# A nanobody against a putative pre-16S rRNA nuclease

The starting design was a 120-residue nanobody with no reliable predicted placement on its target, a putative pre-16S rRNA nuclease from Gammaproteobacteria. All structures and binding outcomes here came from a prediction model, and none was measured.

Target sequence: MSDTYLGFDAGAKRLGIAVGEAITGHARALSVLDCDQGIPDWPALESLIREWRPRALIVGIPRHADGSASHSTRLAERFAGELARRTGCSVHRIDEHLSSHEARSELRGRGHPAKVIDAEAARIILETWLSEQSP

Starting nanobody: QVQLQESGGGLVQPGGSLRLSCAASGSLSDFNLLGWYRQAPGKQREQVATIANGGGTYYADSVKGRFTISRDNAKNTVYLQMNSLKPEDTAVYYCNAVRFRSPRRITESWGQGTQVTVSS

Folding the sequences together gives this model.
């Protein structure tokens, strides 16, 4: 029985990926895939998912605090739907505020590597979800 | 607030090696990203090497295969091993640490820098 989970930070240009385990409640950044207008290299992503054999897949959904959608929201929801369709895995969504997306964008504007920031964002998404499963 | 202090810079001949150290005043495990950046006169600061919590690493193309980032959490120290140094590696090298304290708060710390000069 798998205790492994994958988390995703879906963006227009990049897909951040993290891996974690429910028993420890910890996640780590795994990799980043390039995207073309929100579309990742699906064969590469599907191969990675098969390798890790996760129990479930977690997608961060950036929303306004009042729950309203943005362009980023729609992109992440489209990714989550396509992920479920292609893999057949359980896909869970976790809300994230757009302010966290803006904070990551600020780091990129300061010269930090987008790829590393996006992978770390995926780790935070997954760890948050894992912590909510333990109450 | 963590303070970062670089050491190990200096003058070295082309082809030589240096090891930079960055000592932190607090635990490195509290940080999401640790890294080295550099700035040559008249140029923008550029990323050199980054190590994420959980171990992932990223290098600028110009240093791949020559530089290695590592950390020693017991000593609260980040290292940059620089081999096969070239004149174009001449710069002030800065240690950097980033923590995501919450969705809205990012804490970023920089060292004061250490000069590396590669010259015959």
């Amino acid at each position: 029985m798998s205790d492994t989970y994958l988390g995703f930070d879906a963006g227009a240009k990049r897909l951040g990926i993290a891996v974690g385990e429910a028993i420890t409640g910890h996640a780590r950044a795994l990799s980043v895939l390039d995207c073309d207008q929100g579309i990742p290299d699906w064969p590469a992503l599907e191969s990675l998912i098969r390798e890790w054999r996760p129990r479930a897949l977690i997608v961060g959904i950036p929303r306004h605090a009042d729950g309203s959608a943005s362009h980023s929201t729609r992109l992440a929801e489209r990714f989550a739907g396509e992920l479920a369709r292609r893999t057949g895995c359980s896909v869970h969504r976790i809300d994230e505020h757009l302010s966290s997306h803006e904070a990551r964008s600020e780091l990129r504007g300061r010269g930090h590597p987008a790829k590393v920031i996006d992978a770390e964002a995926a780790r935070i998404i997954l760890e948050t979800w894992l912590s909510e499963q333990s109450p | 607030q963590v303070q970062l202090q670089e050491s190990g810079g200096g003058l070295v001949q082309p082809g030589g090696s240096l090891r930079l150290s960055c000592a932190a005043s607090g635990s490195l495990s509290d940080f999401n990203l640790l890294g080295w950046y550099r700035q040559a006169p008249g140029k923008q600061r550029e990323q050199v090497a980054t190590i994420a919590n959980g171990g992932g690493t990223y290098y600028a193309d110009s240093v791949k295969g020559r530089f290695t980032i590592s950390r020693d959490n017991a000593k609260n120290t980040v290292y940059l091993q620089m081999n096969s140094l070239k004149p174009e590696d001449t710069a002030v090298y800065y240690c950097n640490a980033v923590r995501f304290r919450s969705p809205r708060r990012i804490t970023e710390s920089w060292g004061q820098g250490t000069q590396v000069t590669v010259s015959s």

Residues are numbered sequentially along each chain, without an antibody numbering scheme. Each step changed the parent sequence, meaning the best design up to that point.

## The CDR1 and CDR2 loops

The first step was N32Y/T50W, in CDR1 and CDR2. With the nanobody unplaced, neither Asn32 nor Thr50 had known partners. The predicted result was a loss in binding relative to the parent sequence. The variant also lacked a reliable pose, so contacts could not explain why.

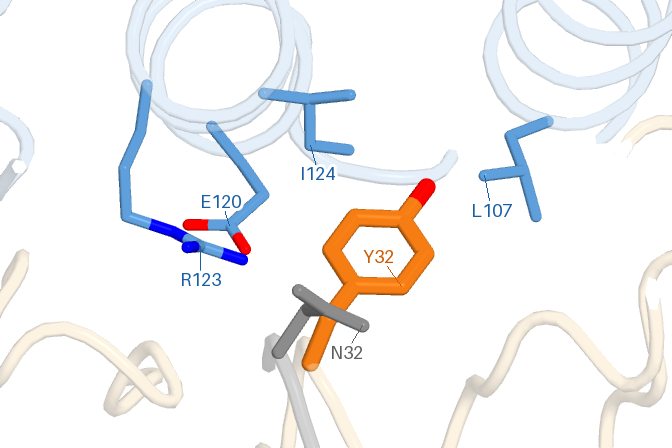
N32Y near target Leu107, Glu120, Arg123 and Ile124, with the old side chain gray, the new one orange and target residues blue. Throughout, dashed lines are the polar contacts of just the one model drawn; the discussion ignores those that don't recur across predictions.

L33F enlarged Leu33 in CDR1, which likewise had no assignable contacts. The modelled interaction was weakened. The pose remained uncertain, leaving the cause unclear.

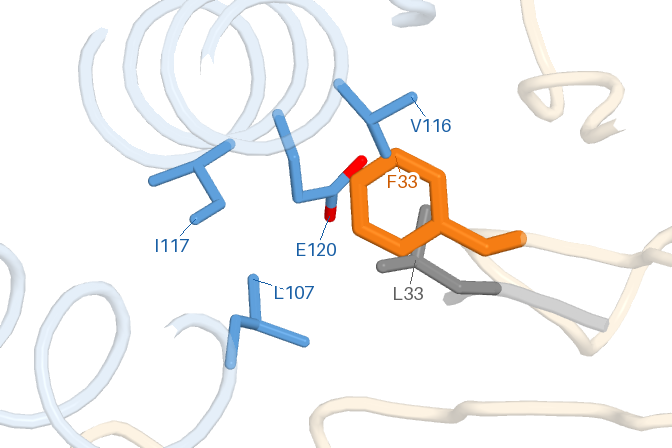
L33F near target Leu107, Val116, Ile117 and Glu120.

A52G/Y58F trimmed Ala52 and Tyr58 in CDR2, again without known partners. This variant was predicted to be a far stronger binder and became the parent sequence. A defined pose emerged, with Phe58 against target Ala29, Val116 and Ala119, while Gly52 made no consistent contact. That nonpolar patch may suit a ring without a hydroxyl, although neither change was tested alone.

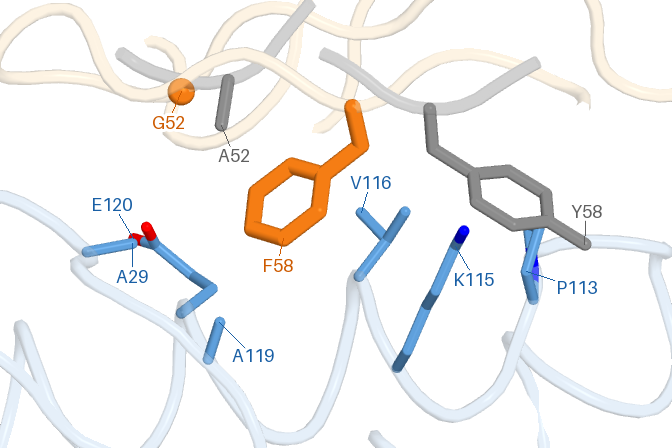
A52G/Y58F with target Ala29, Val116, Ala119 and Glu120.

## CDR3 and the target helix around Leu107

Next came N53D/V98L/E108S. Binder Asn53 had a backbone hydrogen bond to target Arg123, and binder Val98 rested on target Leu107. Binder Glu108 formed a salt bridge with target Arg110 and a hydrogen bond to target His112. The combination was predicted to reduce affinity greatly, and the pose became unreliable. Losing the glutamate's charge was one plausible cause among the three changes.

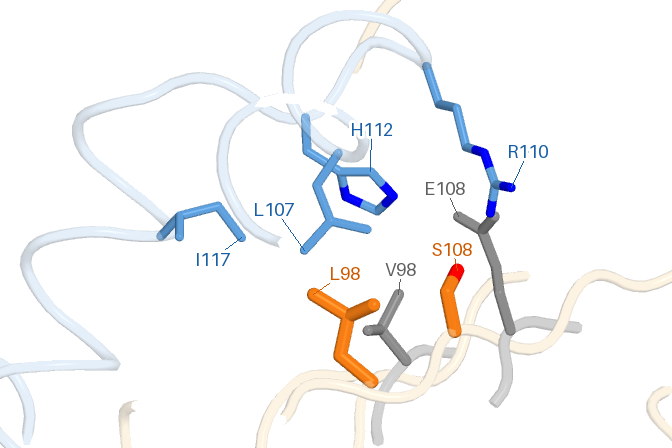
V98L/E108S near target Leu107, Arg110, His112 and Ile117.

I106L/E108K altered the same glutamate along with binder Ile106, which lay against target Ala103, Glu106 and Leu107. Computed binding showed a large loss, again with no dependable pose. A lysine facing target Arg110 would replace attraction with repulsion, though the leucine may also have contributed.

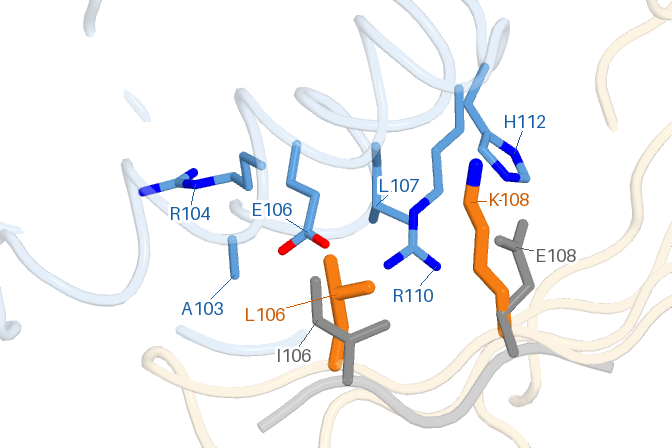
I106L/E108K laid onto the earlier design's pose, near target Ala103, Glu106, Leu107 and Arg110.

I106P changed only that isoleucine. The predicted interaction was strengthened, and the change was carried forward. Pro106 still covered target Ala103 and Leu107, while binder Ser102 gained a hydrogen bond to target Ser100 and binder Arg105 a salt bridge with target Glu106. The more compact residue may have let the loop settle against the helix.

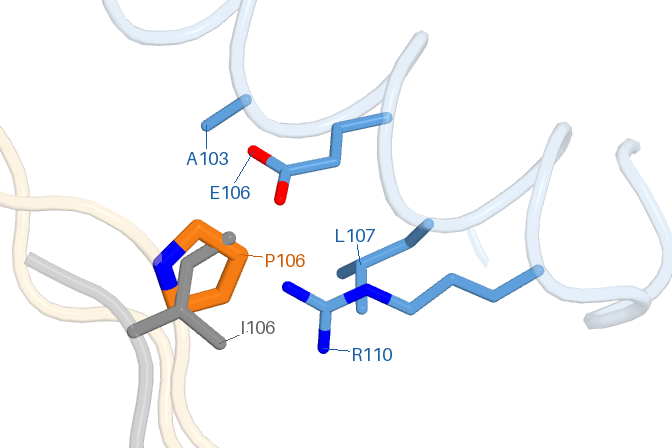
I106P beside target Ala103, Glu106, Leu107 and Arg110.

## The target helix from Lys115 to Ile124 and its neighbours

G56L added a side chain where binder Gly56 only grazed target Arg28 and Ala29. The variant was a stronger predicted binder and became the parent sequence. Leu56 reached target Ala119, probably burying more nonpolar surface. Other contacts shifted: binder Leu33 left target Glu120 for His112 and Ile117, and binder Phe58 moved off target Ala29 and Val116.

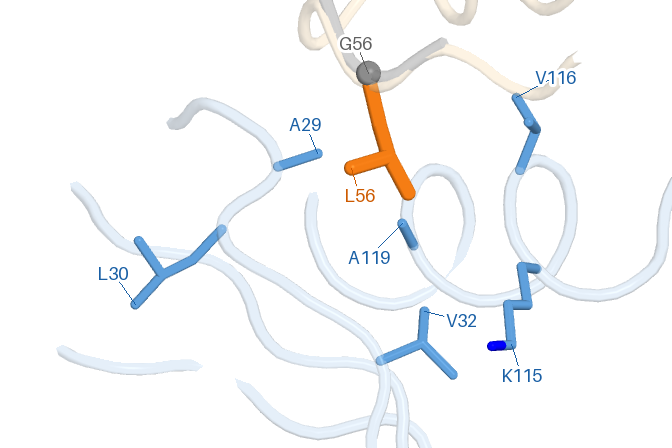
G56L near target Ala29, Leu30, Val32 and Ala119, with the old binder laid onto the new pose.

N53S/F100M/S102T spanned two loops. Binder Asn53 now had a backbone hydrogen bond to target Glu120 and leaned on Arg123. In CDR3, Phe100 touched target Leu107, Glu120 and Ile124, and Ser102 bonded to target Ser100. The step was affinity-reducing in the model. Ser53 bonded to target Glu120, but Met100 exchanged target Leu107 for Arg104, and Thr102 lost the hydrogen bond. Any of these shifts could have mattered.

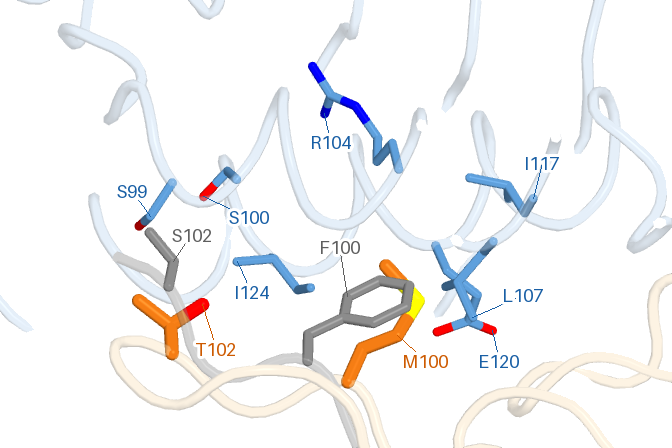
F100M/S102T near target Ser100, Arg104, Leu107, Glu120 and Ile124.

L33A/P106D replaced binder Leu33, which touched target His112, Val116 and Ile117, and binder Pro106, which covered target Ala103 and Leu107. Predicted binding fell far below that of the parent sequence. Ala33 scarcely reached target Val116, Asp106 had no steady partner, and binder Arg105 lost its salt bridge. The alanine may have left a hydrophobic gap, but this step could not separate the changes.

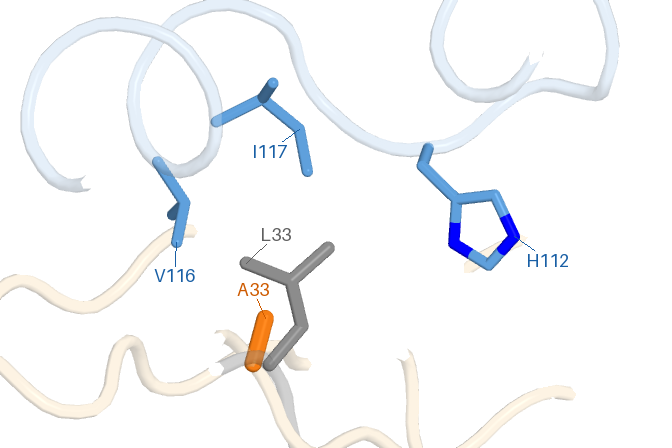
L33A beside target His112, Val116 and Ile117.

S102G removed the binder side chain that sat against target Ser100, its hydrogen-bond partner. The computed interaction was weakened. Gly102 bonded to that serine through its backbone, but in CDR2, Gly54 lost its bonds to target Ala29 and Glu120, and Leu56 left target Ala119. A more flexible CDR3 may have seated the whole nanobody less well.

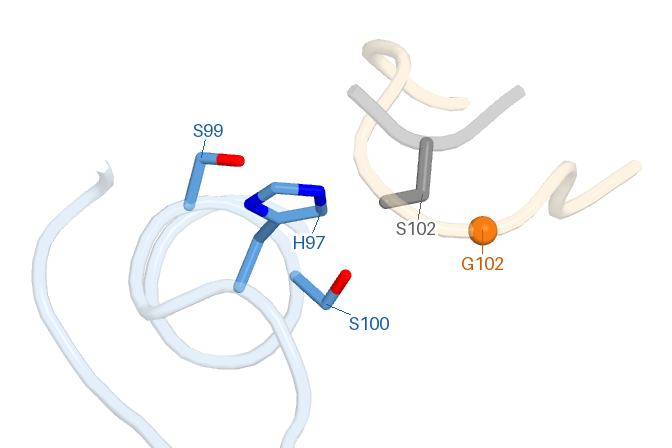
S102G near target His97, Ser99 and Ser100.

N53S/P106F changed binder Asn53, beside target Glu120 and Arg123, and binder Pro106, on target Ala103 and Leu107. The variant was predicted to be a far weaker binder. Ser53 hydrogen-bonded to both its neighbours, and Phe106 extended to target Glu106 and Arg110, yet binder Leu33 left target Ile117 and binder Leu56 left target Ala119. The bulky ring may have displaced the nanobody, though the serine could share the blame.

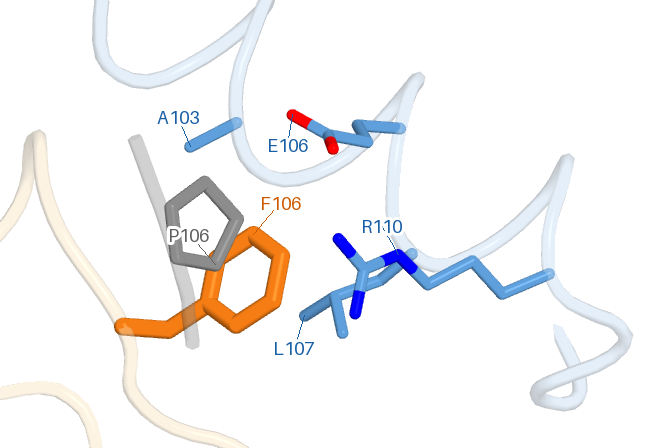
P106F beside target Ala103, Glu106, Leu107 and Arg110.

F100M was then tried alone, replacing the binder ring that touched target Leu107, Glu120 and Ile124. It reduced predicted affinity. Met100 touched only target Arg104 and Leu107, and binder Leu33 lost target Val116 and Ile117. A broad, rigid ring probably bridged the target's helices better than a flexible chain.

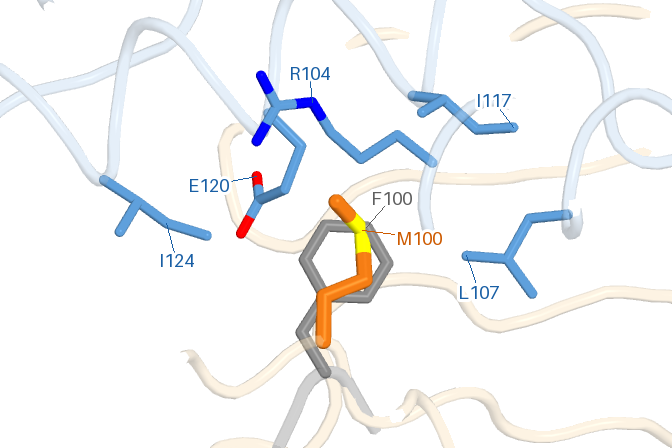
F100M among target Arg104, Leu107, Glu120 and Ile124.

N53T also came alone, at the binder asparagine beside target Glu120 and Arg123. Modelled binding showed a loss. Thr53 kept both partners and added a hydrogen bond to the glutamate, but binder Gly54 lost its backbone bond to target Ala29, and binder Leu56 left target Ala119. The local gain seemed to come at the expense of the loop's overall fit.

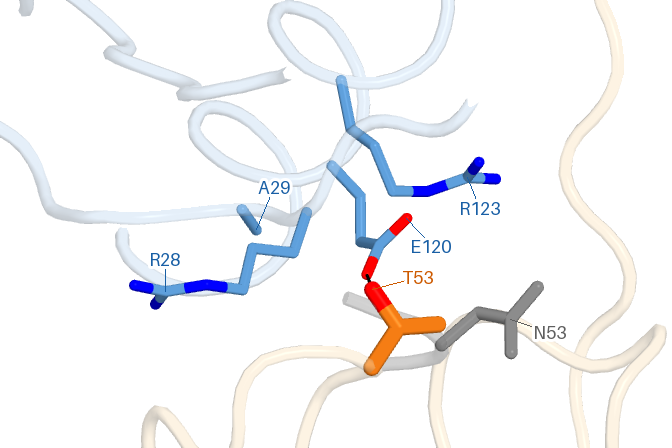
N53T near target Arg28, Ala29, Glu120 and Arg123.

In D30S/L33M/G52L, binder Asp30 had no steady partner, Leu33 lay on target His112, Val116 and Ile117, and binder Gly52 just brushed target Val116 and Glu120. The predicted interaction was strengthened, and all three changes were kept. Ser30 still had no consistent contact, while Met33 touched target His112, Val116 and Glu120, and Leu52 also rested on that glutamate. Binder Leu56 gained target Ala29 and Leu30, and Phe58 gained target Val32, although binder Asn53 lost its contacts. Better nonpolar packing was a likely reason, but no single change could be credited.

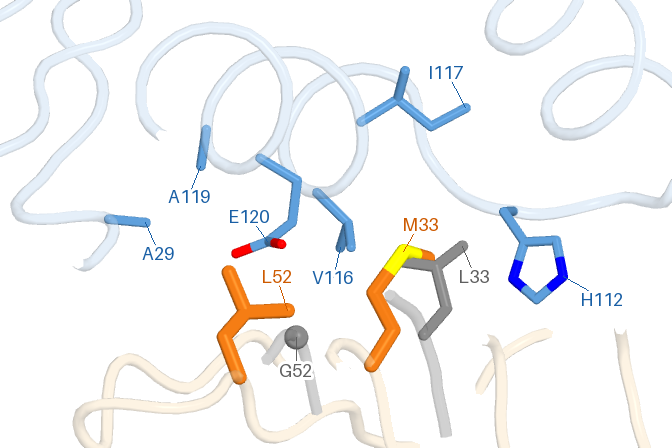
L33M/G52L near target His112, Val116, Ile117 and Glu120.

## The patches around target Ala119 and Ala103

F58R/P106S replaced binder Phe58, then against target Val32, Lys115, Val116 and Ala119, and binder Pro106, on target Ala103 and Leu107. The variant was expected to be a far weaker binder and had no reliable pose. Arginine probably suited a nonpolar patch bordered by lysine poorly, though the serine's share was unknown.

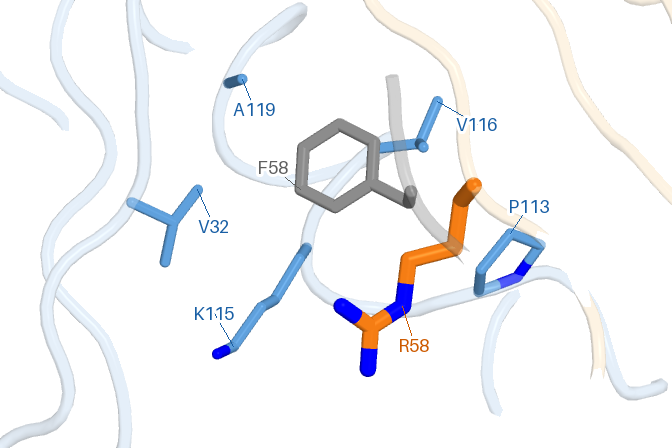
F58R near target Val32, Lys115, Val116 and Ala119.

P106D by itself replaced the same proline. It was about affinity-neutral in the model, so the parent sequence stayed. Asp106 gave up the packing and formed a salt bridge with target Arg110 while lying near the like-charged target Glu106, effects that may have balanced. This pointed to L33A as the main cause of the earlier L33A/P106D loss, although the parent sequence had since changed.

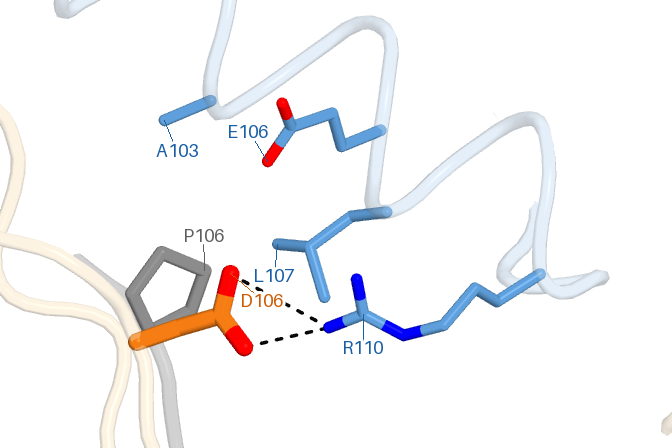
P106D beside target Ala103, Glu106, Leu107 and Arg110.

## The whole interface

The best design carried D30S/L33M/A52L/G56L/Y58F/I106P. It had a confidently modelled interface and was predicted to bind far better than the start.

Final nanobody: QVQLQESGGGLVQPGGSLRLSCAASGSLSSFNMLGWYRQAPGKQREQVATILNGGLTFYADSVKGRFTISRDNAKNTVYLQMNSLKPEDTAVYYCNAVRFRSPRRPTESWGQGTQVTVSS

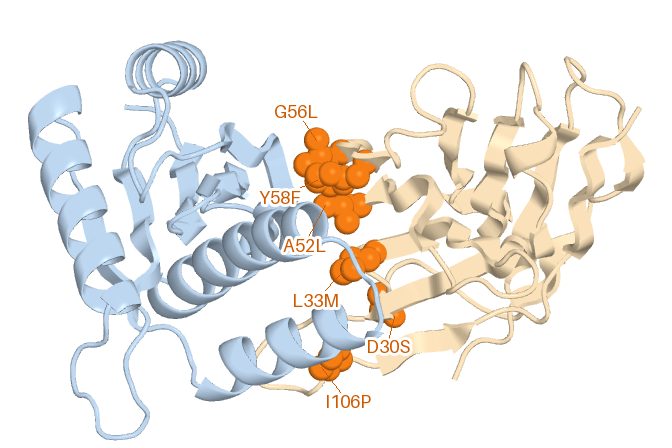
The final complex, with the target pale blue, the binder pale orange and side chains that differ from the start as orange spheres.

The predictions favored nonpolar side chains over the target's Lys115 to Ile124 helix and the neighbouring strand: Met33, Leu52, Leu56 and Phe58 of the binder. They also favored aromatic Phe100 spanning target Leu107 and Ile124, serine at binder position 102, and a compact residue at 106, where proline served and aspartate was tolerated. Charge pairs lined the other helix, binder Arg105 with target Glu106 and binder Glu108 with target Arg110. From the framework, Tyr37 hydrogen-bonded to target His112 and Gln47 touched target Pro113.

On the binder, the predictions argued against phenylalanine at 33, threonine at 53, methionine at 100 and glycine at 102. Less certainly, because they came with other changes, they disfavored alanine at 33, arginine at 58, a large ring at 106 and loss of the negative charge at 108. Extra contacts at one position were worth little when the other loops lost theirs.